The target is a nucleotidyltransferase domain-containing protein from the Bacillus cereus group.

Target sequence (residues cited without a prefix): MNEKAQKELHTLVKQITNTNQEVVKVILFGSYAYGSPNEDSDFDLCVLVNDTVENVREIRKQIHLSVYEIMETPIDLMVYQVSKFKARASNVVTLEYKIDKEGVVLHGEQ

Starting antibody Fv (heavy chain H: and light chain L:, each numbered sequentially): VH: EVQLVESGGGLVQPGGSLRLSCAASGFTEEVYDIHWVRQAPGKGLEWVAAIRIVSDEIYYADSVKGRFTISADTSKNTAYLQMNSLRAEDTAVYYCSRKNLLTGIDVWGQGTLVTVSS VL: DIQMTQSPSSLSASVGDRVTITCRASQDIVNRLAWYQQKPGKAPKLLIYSATTLQSGVPSRFSGSRSGTDFTLTISSLQPEDFATYYCQQYYSTRLTFGQGTKVEIK

Predicted starting complex, target first:
């Protein structure tokens, strides 16, 4: 990962966590985490929010809006309540399992 | 080019306190993980504490928890390690380091020596 | 915490020798394993990250490999500047841990 991408990701985490108090964890997955990214690659982000959040779609919109003006690299954003993510990640054939096991944790504890 | 410079080491009696500083140069607005790693004379590397400056997440090794406090002042590009209730086994060179997202620690300071002795 | 068991603790070798150092993790850490070189009186220097990827500026005689939780650092033809202590380190957990170190000495 080059220095520019690292700076962009740290700035992104700062924006997400400062403006969205329901965020518990932010995980980078996809090509930047375990692949070979190119100039057309998106940042693939998985954001876990408190289970008390009822409208995950609204939180996803708010997170996207909070980062819209600051990002040069496009982002692909997935948002889950913690319990829903854990339930999906318990199945070894899911994307969530791979994210949980192999993703790079940018915020929160592994 | 990113550089880290430690200061504040010295000789202190058991039970005493010291505050170490880690000044960063070459980066000012970047979110980064700062780790303190220590090395006792003739021994290996031991992780001590970490701070994710952006989100103020803080972690300690069990051996120092409750005695050491890590902090950062982003306006001064400086991280700190406040060490209280020092013991002889805390004698070491203390390195400040930056952890990269994917590579582990990619920047190390030169280290500052802390000697805890009567 | 994740324990890293490194072996050997020391070895003696001659210039030109092939040197192999091993490190075992107490649990699956995927590829989140780094190798460092440290010379006396100096800070450690990153050699390899992601188990197998050379850091920029590191000579190609250094290589890393992974088999499950077993990791290996290899120096294919030892040079005079390679006499140092080497450490493995996991960064899968936020709580970083290091192997005990391997001192490579001139024979």
């Amino acid at each position: 990962m080059n220095e520019k991408a690292q700076k962009e990701l740290h700035t992104l985490v700062k924006q997400i966590t400062n403006t969205n108090q329901e965020v518990v964890k932010v995980i980078l997955f996809g090509s930047y985490a375990y692949g070979s990214p190119n100039e057309d690659s998106d940042f693939d982000l998985c954001v876990l929010v408190n289970d008390t959040v009822e409208n995950v779609r609204e939180i996803r919109k708010q997170i996207h809006l909070s980062v819209y003006e600051i990002m040069e690299t496009p982002i692909d954003l997935m948002v889950y309540q913690v319990s829903k993510f854990k339930a999906r990640a318990s199945n070894v054939v899911t994307l969530e399992y791979k994210i949980d096991k192999e993703g790079v944790v940018l915020h929160g504890e592994q | 080019e990113v550089q880290l410079v430690e200061s504040g080491g010295g000789l202190v009696q058991p039970g005493g306190s010291l505050r170490l500083s880690c000044a960063a140069s070459g980066f000012t607005e970047e979110v980064y993980d700062i780790h303190w790693v220590r090395q006792a004379p003739g021994k290996g590397l031991e992780w001590v504490a970490a701070i994710r400056i952006v989100s103020d997440e803080i972690y300690y090794a069990d051996s120092v928890k409750g005695r050491f406090t890590i902090s950062a002042d982003t306006s001064k590009n400086t991280a700190y390690l406040q060490m209280n209730s020092l013991r002889a086994e805390d004698t070491a060179v203390y390195y400040c380091s930056r952890k990269n997202l994917l590579t582990g620690i990619d920047v190390w300071g030169q280290g500052t020596l802390v000697t805890v002795s009567s | 915490d994740i324990q890293m068991t490194q072996s050997p603790s020391s070895l003696s070798a001659s210039v030109g020798d092939r040197v192999t150092i091993t490190c075992r993790a107490s649990q699956d850490i995927v590829n989140r394993l780094a190798w460092y070189q440290q010379k006396p009186g100096k800070a450690p220097k990153l050699l390899i990250y992601s188990a197998t990827t050379l850091q920029s500026g590191v000579p190609s005689r250094f290589s890393g490999s992974r088999s499950g939780t077993d990791f290996t650092l290899t120096i294919s033809s030892l040079q005079p500047e390679d006499f140092a202590t080497y450490y493995c380190q996991q960064y899968y957990s936020t709580r970083l841990t290091f192997g005990q170190g391997t001192k490579v000495e001139i024979k």

All structures and binding outcomes here are computed predictions, and none is an experimental measurement.

## Mutant 1: H:Asp106 and L:Val30

With phenylalanine in place of H:Asp106 and threonine in place of L:Val30, the binder is predicted to grip the target more tightly than the starting design. H:106, in CDR-H3, has no stable contact as either residue. In CDR-L1, valine lies against Lys101 and Glu102, threonine against Lys101 alone.

The pose also moves. The backbones of H:Glu30 and H:Val31 gain hydrogen bonds to Gln6, while H:Arg52 loses its bond to Gly108, H:Glu57 its bond to His107, and H:Val54 its contact with Lys14. Neither swap can be credited separately, and both carry forward as the current lead.

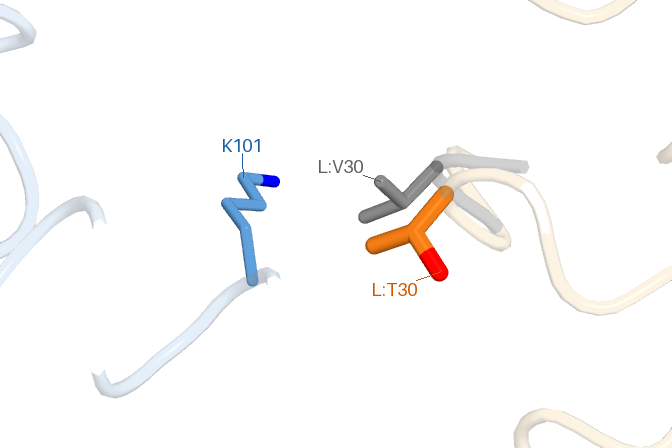
Threonine in place of L:Val30 beside Lys101, with the old binder overlaid on the new pose, the old side chain gray, the new one orange and target residues blue. In every panel, a dashed line is a polar contact in that particular model; the text goes by what most predictions agree on, which may be fewer bonds.

## Mutant 2: H:Glu57 and L:Thr30

Glutamine in place of H:Glu57, together with glutamate in place of L:Thr30, weakens predicted binding. In CDR-H2, glutamine preserves the packing on His107 and the hydrogen bond to the Gly108 backbone. L:Glu30 forms a salt bridge with Lys101, but the bridge from L:Arg95 to Glu109 disappears, as does the H:Val31 bond to Gln6. A new ion pair does not guarantee a net gain.

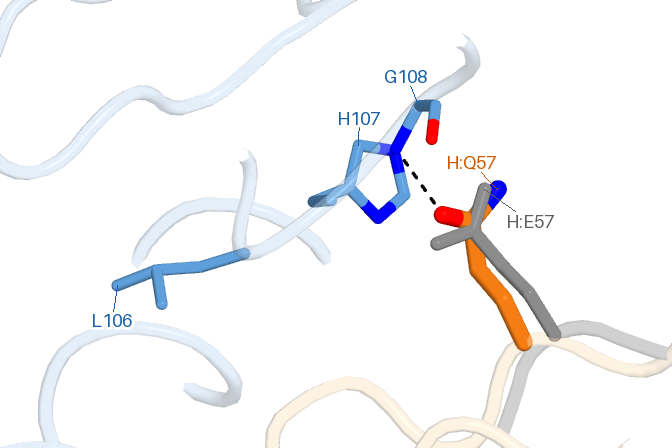
Glutamine in place of H:Glu57, with Leu106, His107 and Gly108.

## Mutant 3: H:Glu29

Predicted affinity stays about the same with aspartate in place of H:Glu29. Either acid only grazes Gln6 from CDR-H1, so shortening the side chain probably disturbs little. The current lead stands.

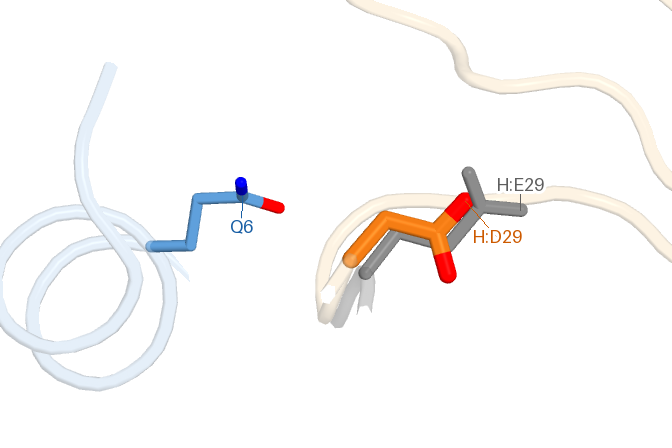
Aspartate in place of H:Glu29, with Gln6.

## Mutant 4: H:Glu57

Relative to the current lead, glutamine in place of H:Glu57, now on its own, makes a poorer predicted binder. The His107 packing and Gly108 hydrogen bond persist, and H:Tyr59 even adds a bond to the Gly108 backbone, so the contacts do not explain the decline. Since the two side chains are nearly the same shape, the missing negative charge is a plausible cause. This swap could also account for the result of mutant 2.

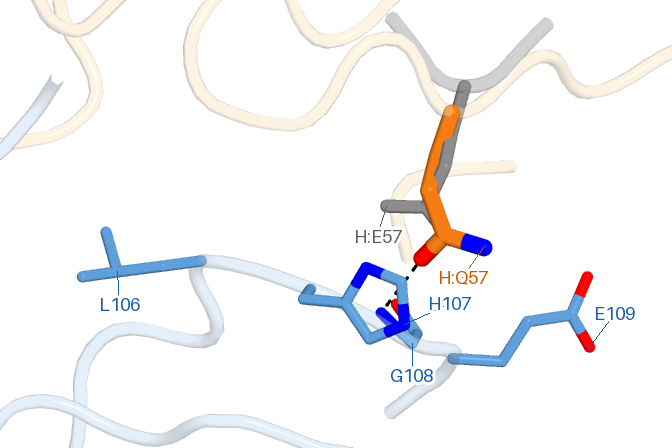
Glutamine in place of H:Glu57, with Leu106, His107, Gly108 and Glu109.

## Mutant 5: L:Asp28 and L:Arg32

The variant with serine in place of L:Asp28 and lysine in place of L:Arg32 is predicted to bind less tightly than the current lead. In CDR-L1, the aspartate pairs with Lys101, and the arginine hydrogen-bonds to the backbone of Lys101, Glu102 and Gly103. Neither replacement keeps a lasting contact. Lysine retains the charge but lacks the broad guanidinium group that can reach several carbonyls at once. Either swap, or both, may be responsible.

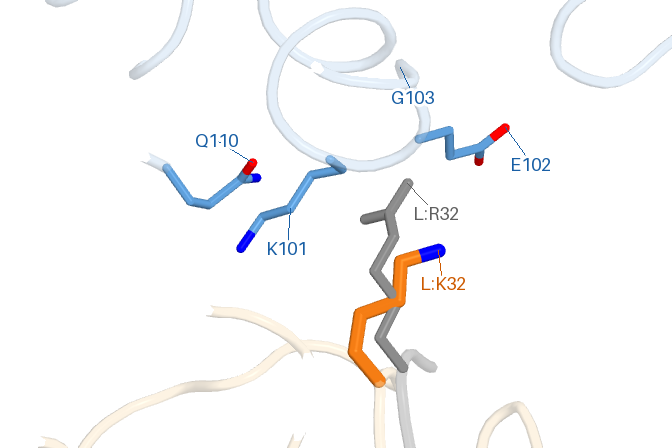
Lysine in place of L:Arg32, with Lys101, Glu102, Gly103 and Gln110.

## Mutant 6: H:Tyr59

Phenylalanine in place of H:Tyr59 is essentially neutral for predicted binding. Both rings rest against Glu109 from CDR-H2, and H:Arg52 regains its bond to the Gly108 backbone. The tyrosine hydroxyl appears dispensable, and the current lead is kept.

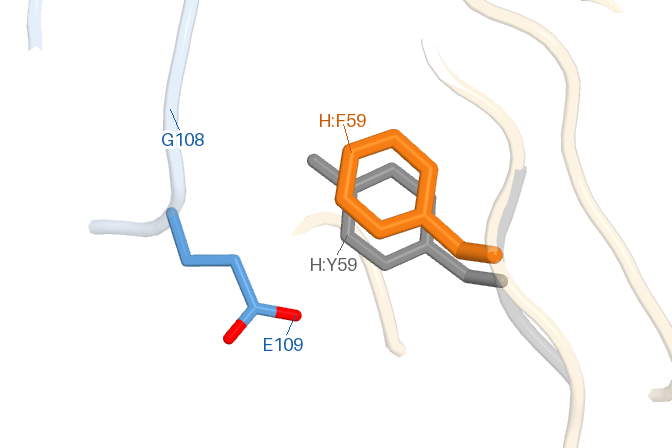
Phenylalanine in place of H:Tyr59, with Gly108 and Glu109.

## Mutant 7: H:Val54 and L:Arg32

With glycine in place of H:Val54 and lysine in place of L:Arg32, the binder is predicted to grip far less tightly. The model cannot place it reliably, so no new contacts can be read. In the current lead, the valine of CDR-H2 nestles against His10, Val13 and Leu106. Glycine offers no side chain to cover this largely nonpolar patch, and lysine probably gives up the arginine's backbone bonds again. Their shares of the damage are unknown.

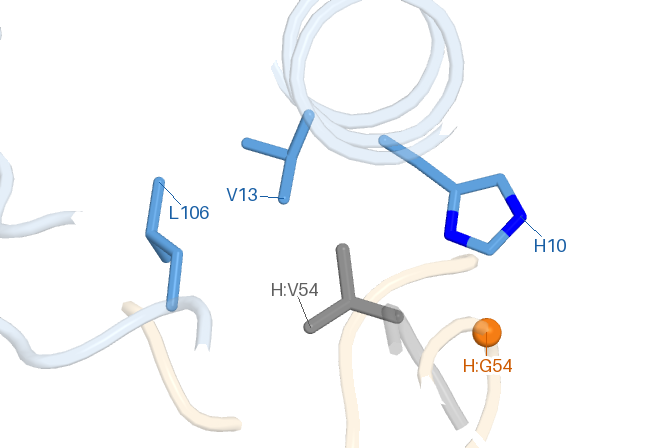
Glycine in place of H:Val54, with His10, Val13 and Leu106.

## Mutant 8: H:Ser55

Tyrosine in place of H:Ser55 greatly weakens predicted binding and leaves the pose uncertain. The serine, in CDR-H2, hydrogen-bonds to the Leu106 backbone and sits against His107. A small hydroxyl side chain suits such a close approach to a strand, where a phenol ring probably has no room.

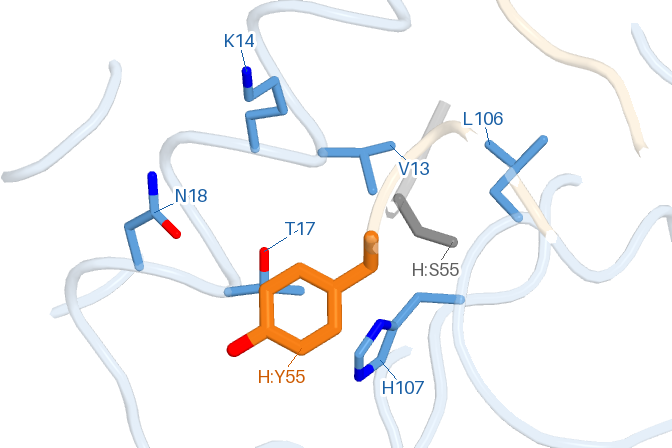
Tyrosine in place of H:Ser55, with Val13, Lys14, Thr17, Asn18, Leu106 and His107.

## Mutant 9: H:Val31

Predicted affinity falls sharply with arginine in place of H:Val31, and no dependable pose emerges. The valine, in CDR-H1, packs against Gln6 and bonds to it through the main chain. Arginine could in principle make the same backbone bond, so the likelier difficulty is fitting a long, charged side chain into the space of a compact, nonpolar one.

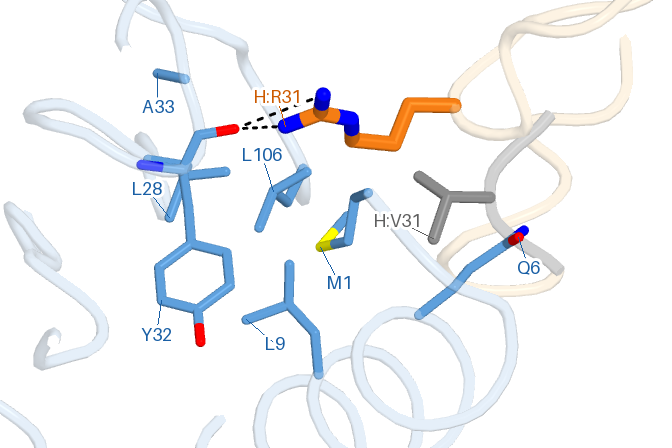
Arginine in place of H:Val31, with Met1, Gln6, Leu9, Leu28, Tyr32, Ala33 and Leu106.

## Mutant 10: H:Val54

Relative to the current lead, tyrosine in place of H:Val54 makes a far poorer predicted binder, with no trustworthy placement on the target. The ring may be too bulky for the site that valine occupies against His10, Val13 and Leu106. Together with the less clear-cut glycine result, this suggests a preference for a modest hydrophobic side chain.

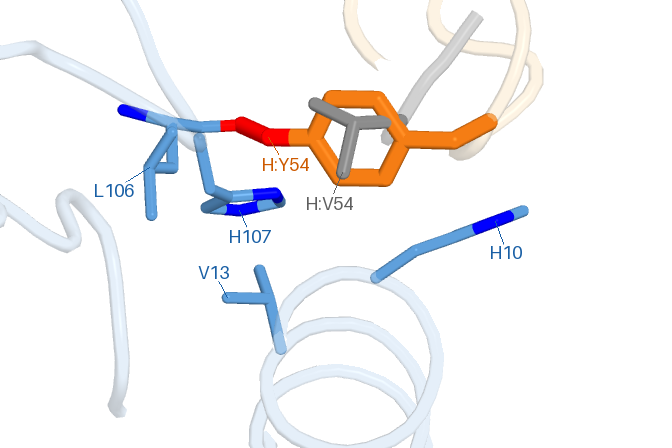
Tyrosine in place of H:Val54, with His10, Val13, Leu106 and His107.

## Mutant 11: H:Ser55 and H:Asp56

The variant with glycine in place of H:Ser55 and asparagine in place of H:Asp56 is expected to bind less tightly than the current lead. Glycine gives up the hydrogen bond to the Leu106 backbone, and neutral asparagine the salt bridge with Lys14. Neither stays in contact with the target, and neighboring H:Val54 slips off Leu106. This stretch of CDR-H2 seems to loosen as a whole, although the swaps cannot be weighed separately.

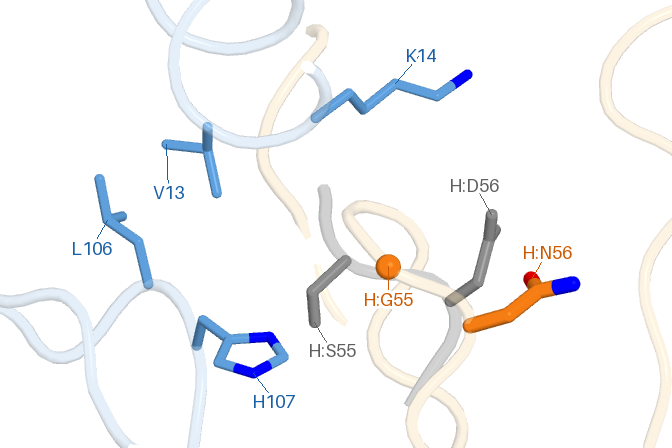
Glycine in place of H:Ser55 and asparagine in place of H:Asp56, with Val13, Lys14, Leu106 and His107.

## Mutant 12: H:Tyr59 and H:Lys99

Tryptophan in place of H:Tyr59, combined with leucine in place of H:Lys99, is a gain for predicted binding. Tryptophan keeps the packing on Glu109 and adds a hydrogen bond to it, presumably through the indole NH. H:99, in CDR-H3, has no persistent contact before or after.

Elsewhere, H:Arg52 bonds to Gly108 and H:Leu102 settles against Val104, while the H:Val31 bond to Gln6 and the L:Arg95 bridge to Glu109 lapse. This mutant alone cannot show which swap matters. Both enter the current lead.

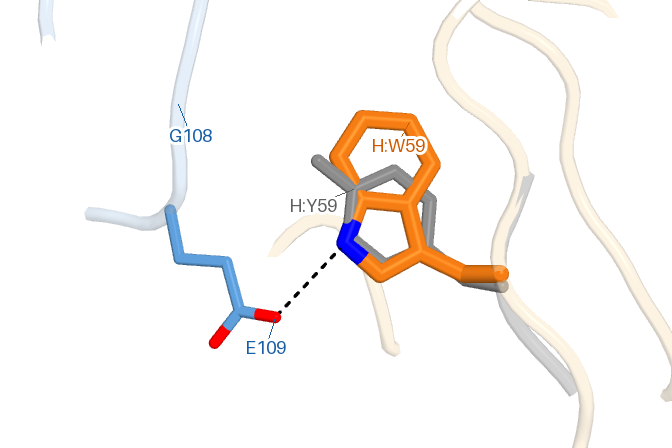
Tryptophan in place of H:Tyr59, with Gly108 and Glu109.

## Mutant 13: H:Trp59

With tyrosine back in place of H:Trp59, the binder is predicted to grip about as tightly as the current lead. The ring's hydrogen bond to Glu109 goes, but its packing remains, and the H:Val31 bond and L:Arg95 bridge return.

Tryptophan therefore seems to add little, which points to H:Leu99 as the likelier source of the preceding gain. Contacts do not explain this, though an effect on the shape of CDR-H3 is possible. The current lead retains tryptophan.

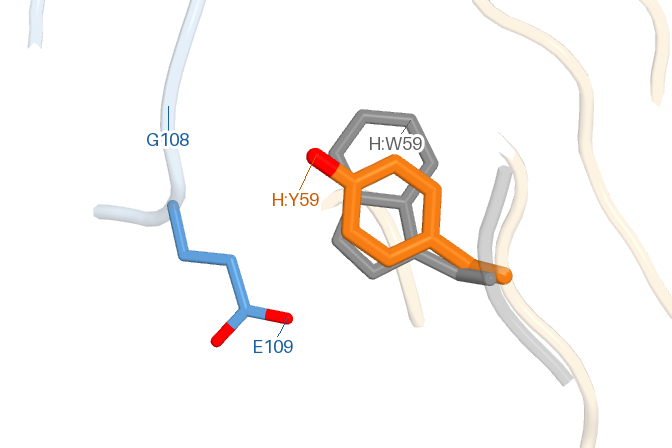
Tyrosine in place of H:Trp59, with Gly108 and Glu109.

## Mutant 14: L:Asp28

Asparagine in place of L:Asp28 weakens predicted binding. The salt bridge with Lys101 dwindles to a glancing touch, and a new hydrogen bond from L:Tyr92 to Gln110 does not compensate. H:Arg52 also releases Gly108, and H:Leu102 leaves Val104. Because asparagine preserves size while removing charge, the result suggests that the ion pair itself matters.

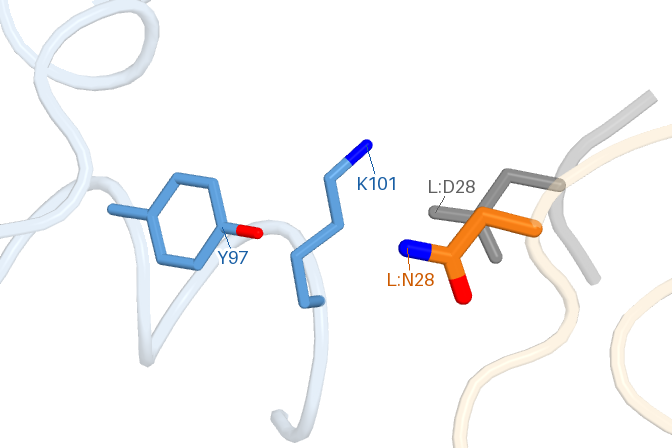
Asparagine in place of L:Asp28, with Tyr97 and Lys101.

## Mutant 15: H:Ile53 and H:Glu57

Predicted affinity drops steeply with glutamate in place of H:Ile53 and lysine in place of H:Glu57, and the model settles on no reliable pose. In the current lead, the isoleucine backbone bonds to His10, so a charged replacement might unsettle the CDR-H2 conformation that presents it. Lysine reverses the charge beside His107 and Gly108, where neutralizing it was already unfavorable. Either change could be responsible.

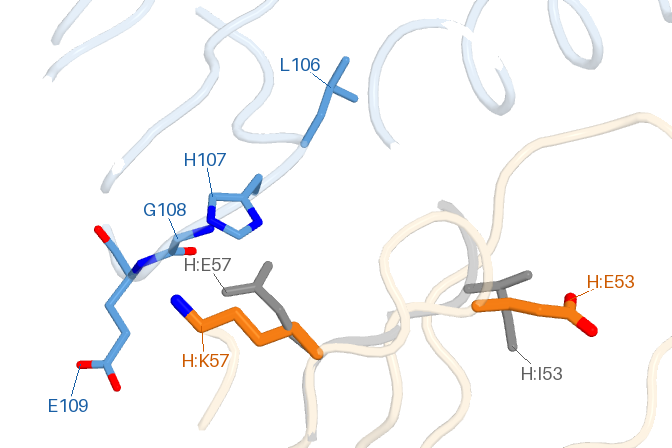
Lysine in place of H:Glu57 and glutamate in place of H:Ile53, overlaid on the earlier design's pose, with Leu106, His107, Gly108 and Glu109.

## Mutant 16: H:Glu57

Relative to the current lead, aspartate in place of H:Glu57 makes a better predicted binder. It keeps the His107 packing and the Gly108 backbone bond, and adds a hydrogen bond to His107. The L:Arg95 bridge to Glu109 returns, although H:Arg52 lets go of Gly108 and H:Leu102 of Val104. The shorter side chain probably positions the carboxylate better while preserving the charge that glutamine lacked. This mutant becomes the current lead.

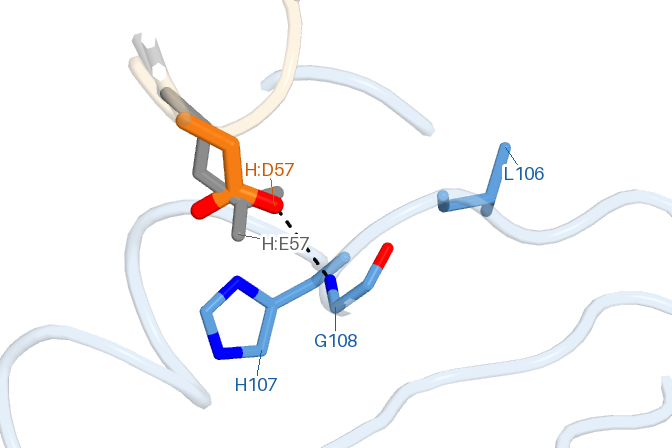
Aspartate in place of H:Glu57, with Leu106, His107 and Gly108.

## Mutant 17: H:Glu30 and H:Asp57

The variant with tyrosine in place of H:Glu30 and glutamate back in place of H:Asp57 is predicted to bind about as tightly as the current lead. In CDR-H1, tyrosine keeps the contacts with Gln6 and Lys7 but packs on His10 where glutamate hydrogen-bonded to it. H:Glu57 forfeits the hydrogen bond to His107, and H:Ile53 loses its bond to His10. The tyrosine may offset the cost of the reversion, but it is not tested alone. Neither swap is kept.

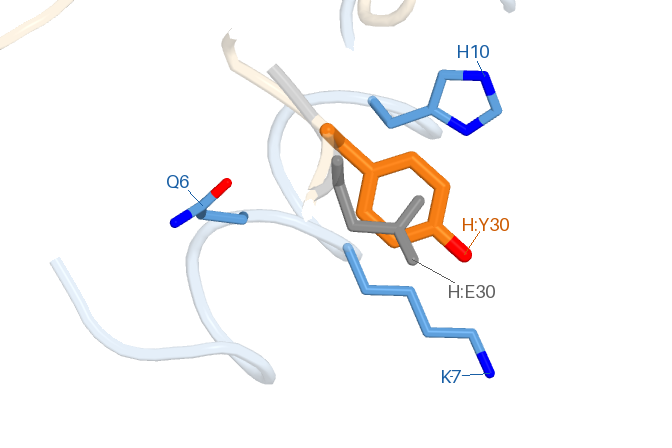
Tyrosine in place of H:Glu30, with Gln6, Lys7 and His10.

## Mutant 18: L:Asp28 and L:Tyr92

Serine in place of L:Asp28, with histidine in place of L:Tyr92, is a large loss for predicted binding. Serine again fails to engage Lys101. Histidine, in CDR-L3, still lies against Gln110, but nearby L:Arg95 loses its bridge to Glu109. The broken ion pairs offer a plausible explanation, though the size of the drop cannot be assigned to either swap.

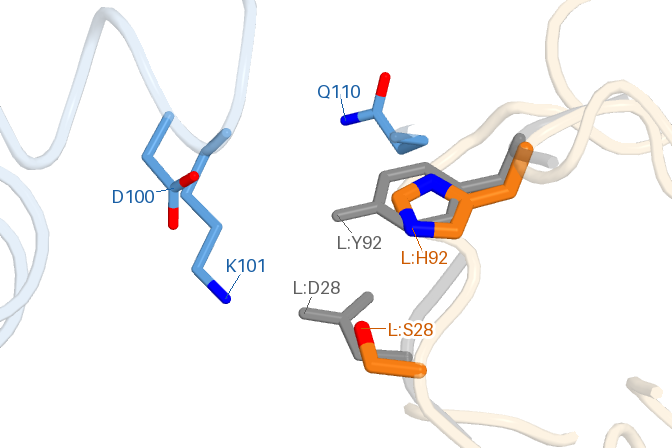
Histidine in place of L:Tyr92 and serine in place of L:Asp28, with Asp100, Lys101 and Gln110.

## What the target asks of a binder

The best design is mutant 16, which has a confidently modelled interface and far better predicted binding than the start. It carries H:Asp57, H:Trp59, H:Leu99, H:Phe106 and L:Thr30.

Final sequence: VH: EVQLVESGGGLVQPGGSLRLSCAASGFTEEVYDIHWVRQAPGKGLEWVAAIRIVSDDIWYADSVKGRFTISADTSKNTAYLQMNSLRAEDTAVYYCSRLNLLTGIFVWGQGTLVTVSS VL: DIQMTQSPSSLSASVGDRVTITCRASQDITNRLAWYQQKPGKAPKLLIYSATTLQSGVPSRFSGSRSGTDFTLTISSLQPEDFATYYCQQYYSTRLTFGQGTKVEIK

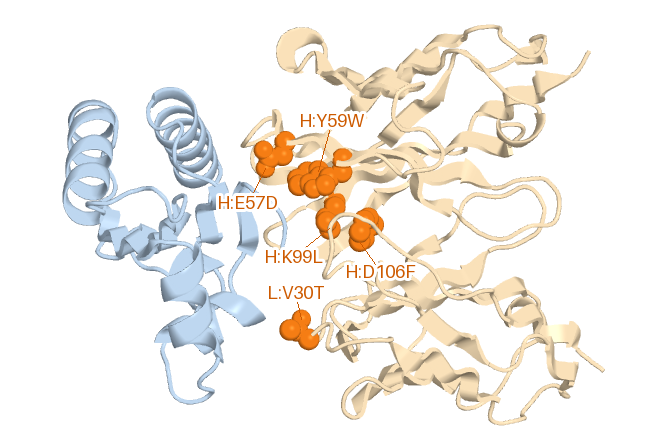
The whole final complex, with the target pale blue, the binder pale orange and the side chains that differ from the start as orange spheres.

The predictions favor a closely fitted CDR-H2, spanning the helix around His10 and the segment from Val105 to Glu109. They prefer a compact hydrophobe at H:54, a small hydrogen-bonding residue at H:55, and an acid at H:57, with aspartate ahead of glutamate. An acid at H:56 facing Lys14 also appears useful, though it was changed only in a pair. Any of the aromatic rings tried at H:59 serves against Glu109. In CDR-H1, valine suits H:31 beside Gln6, while H:29 accepts either acid.

On the light chain, the predictions favor aspartate at L:28 opposite Lys101 and, on evidence from paired swaps, arginine at L:32 against the backbone from Lys101 to Gly103. H:Leu99 seems worth retaining despite having no stable contact.

The changes to avoid are bulky side chains at H:31, H:54 and H:55, and loss of the negative charge at H:57 or L:28. Preserving these fits and charges appears more dependable than adding a hydrogen bond or salt bridge elsewhere.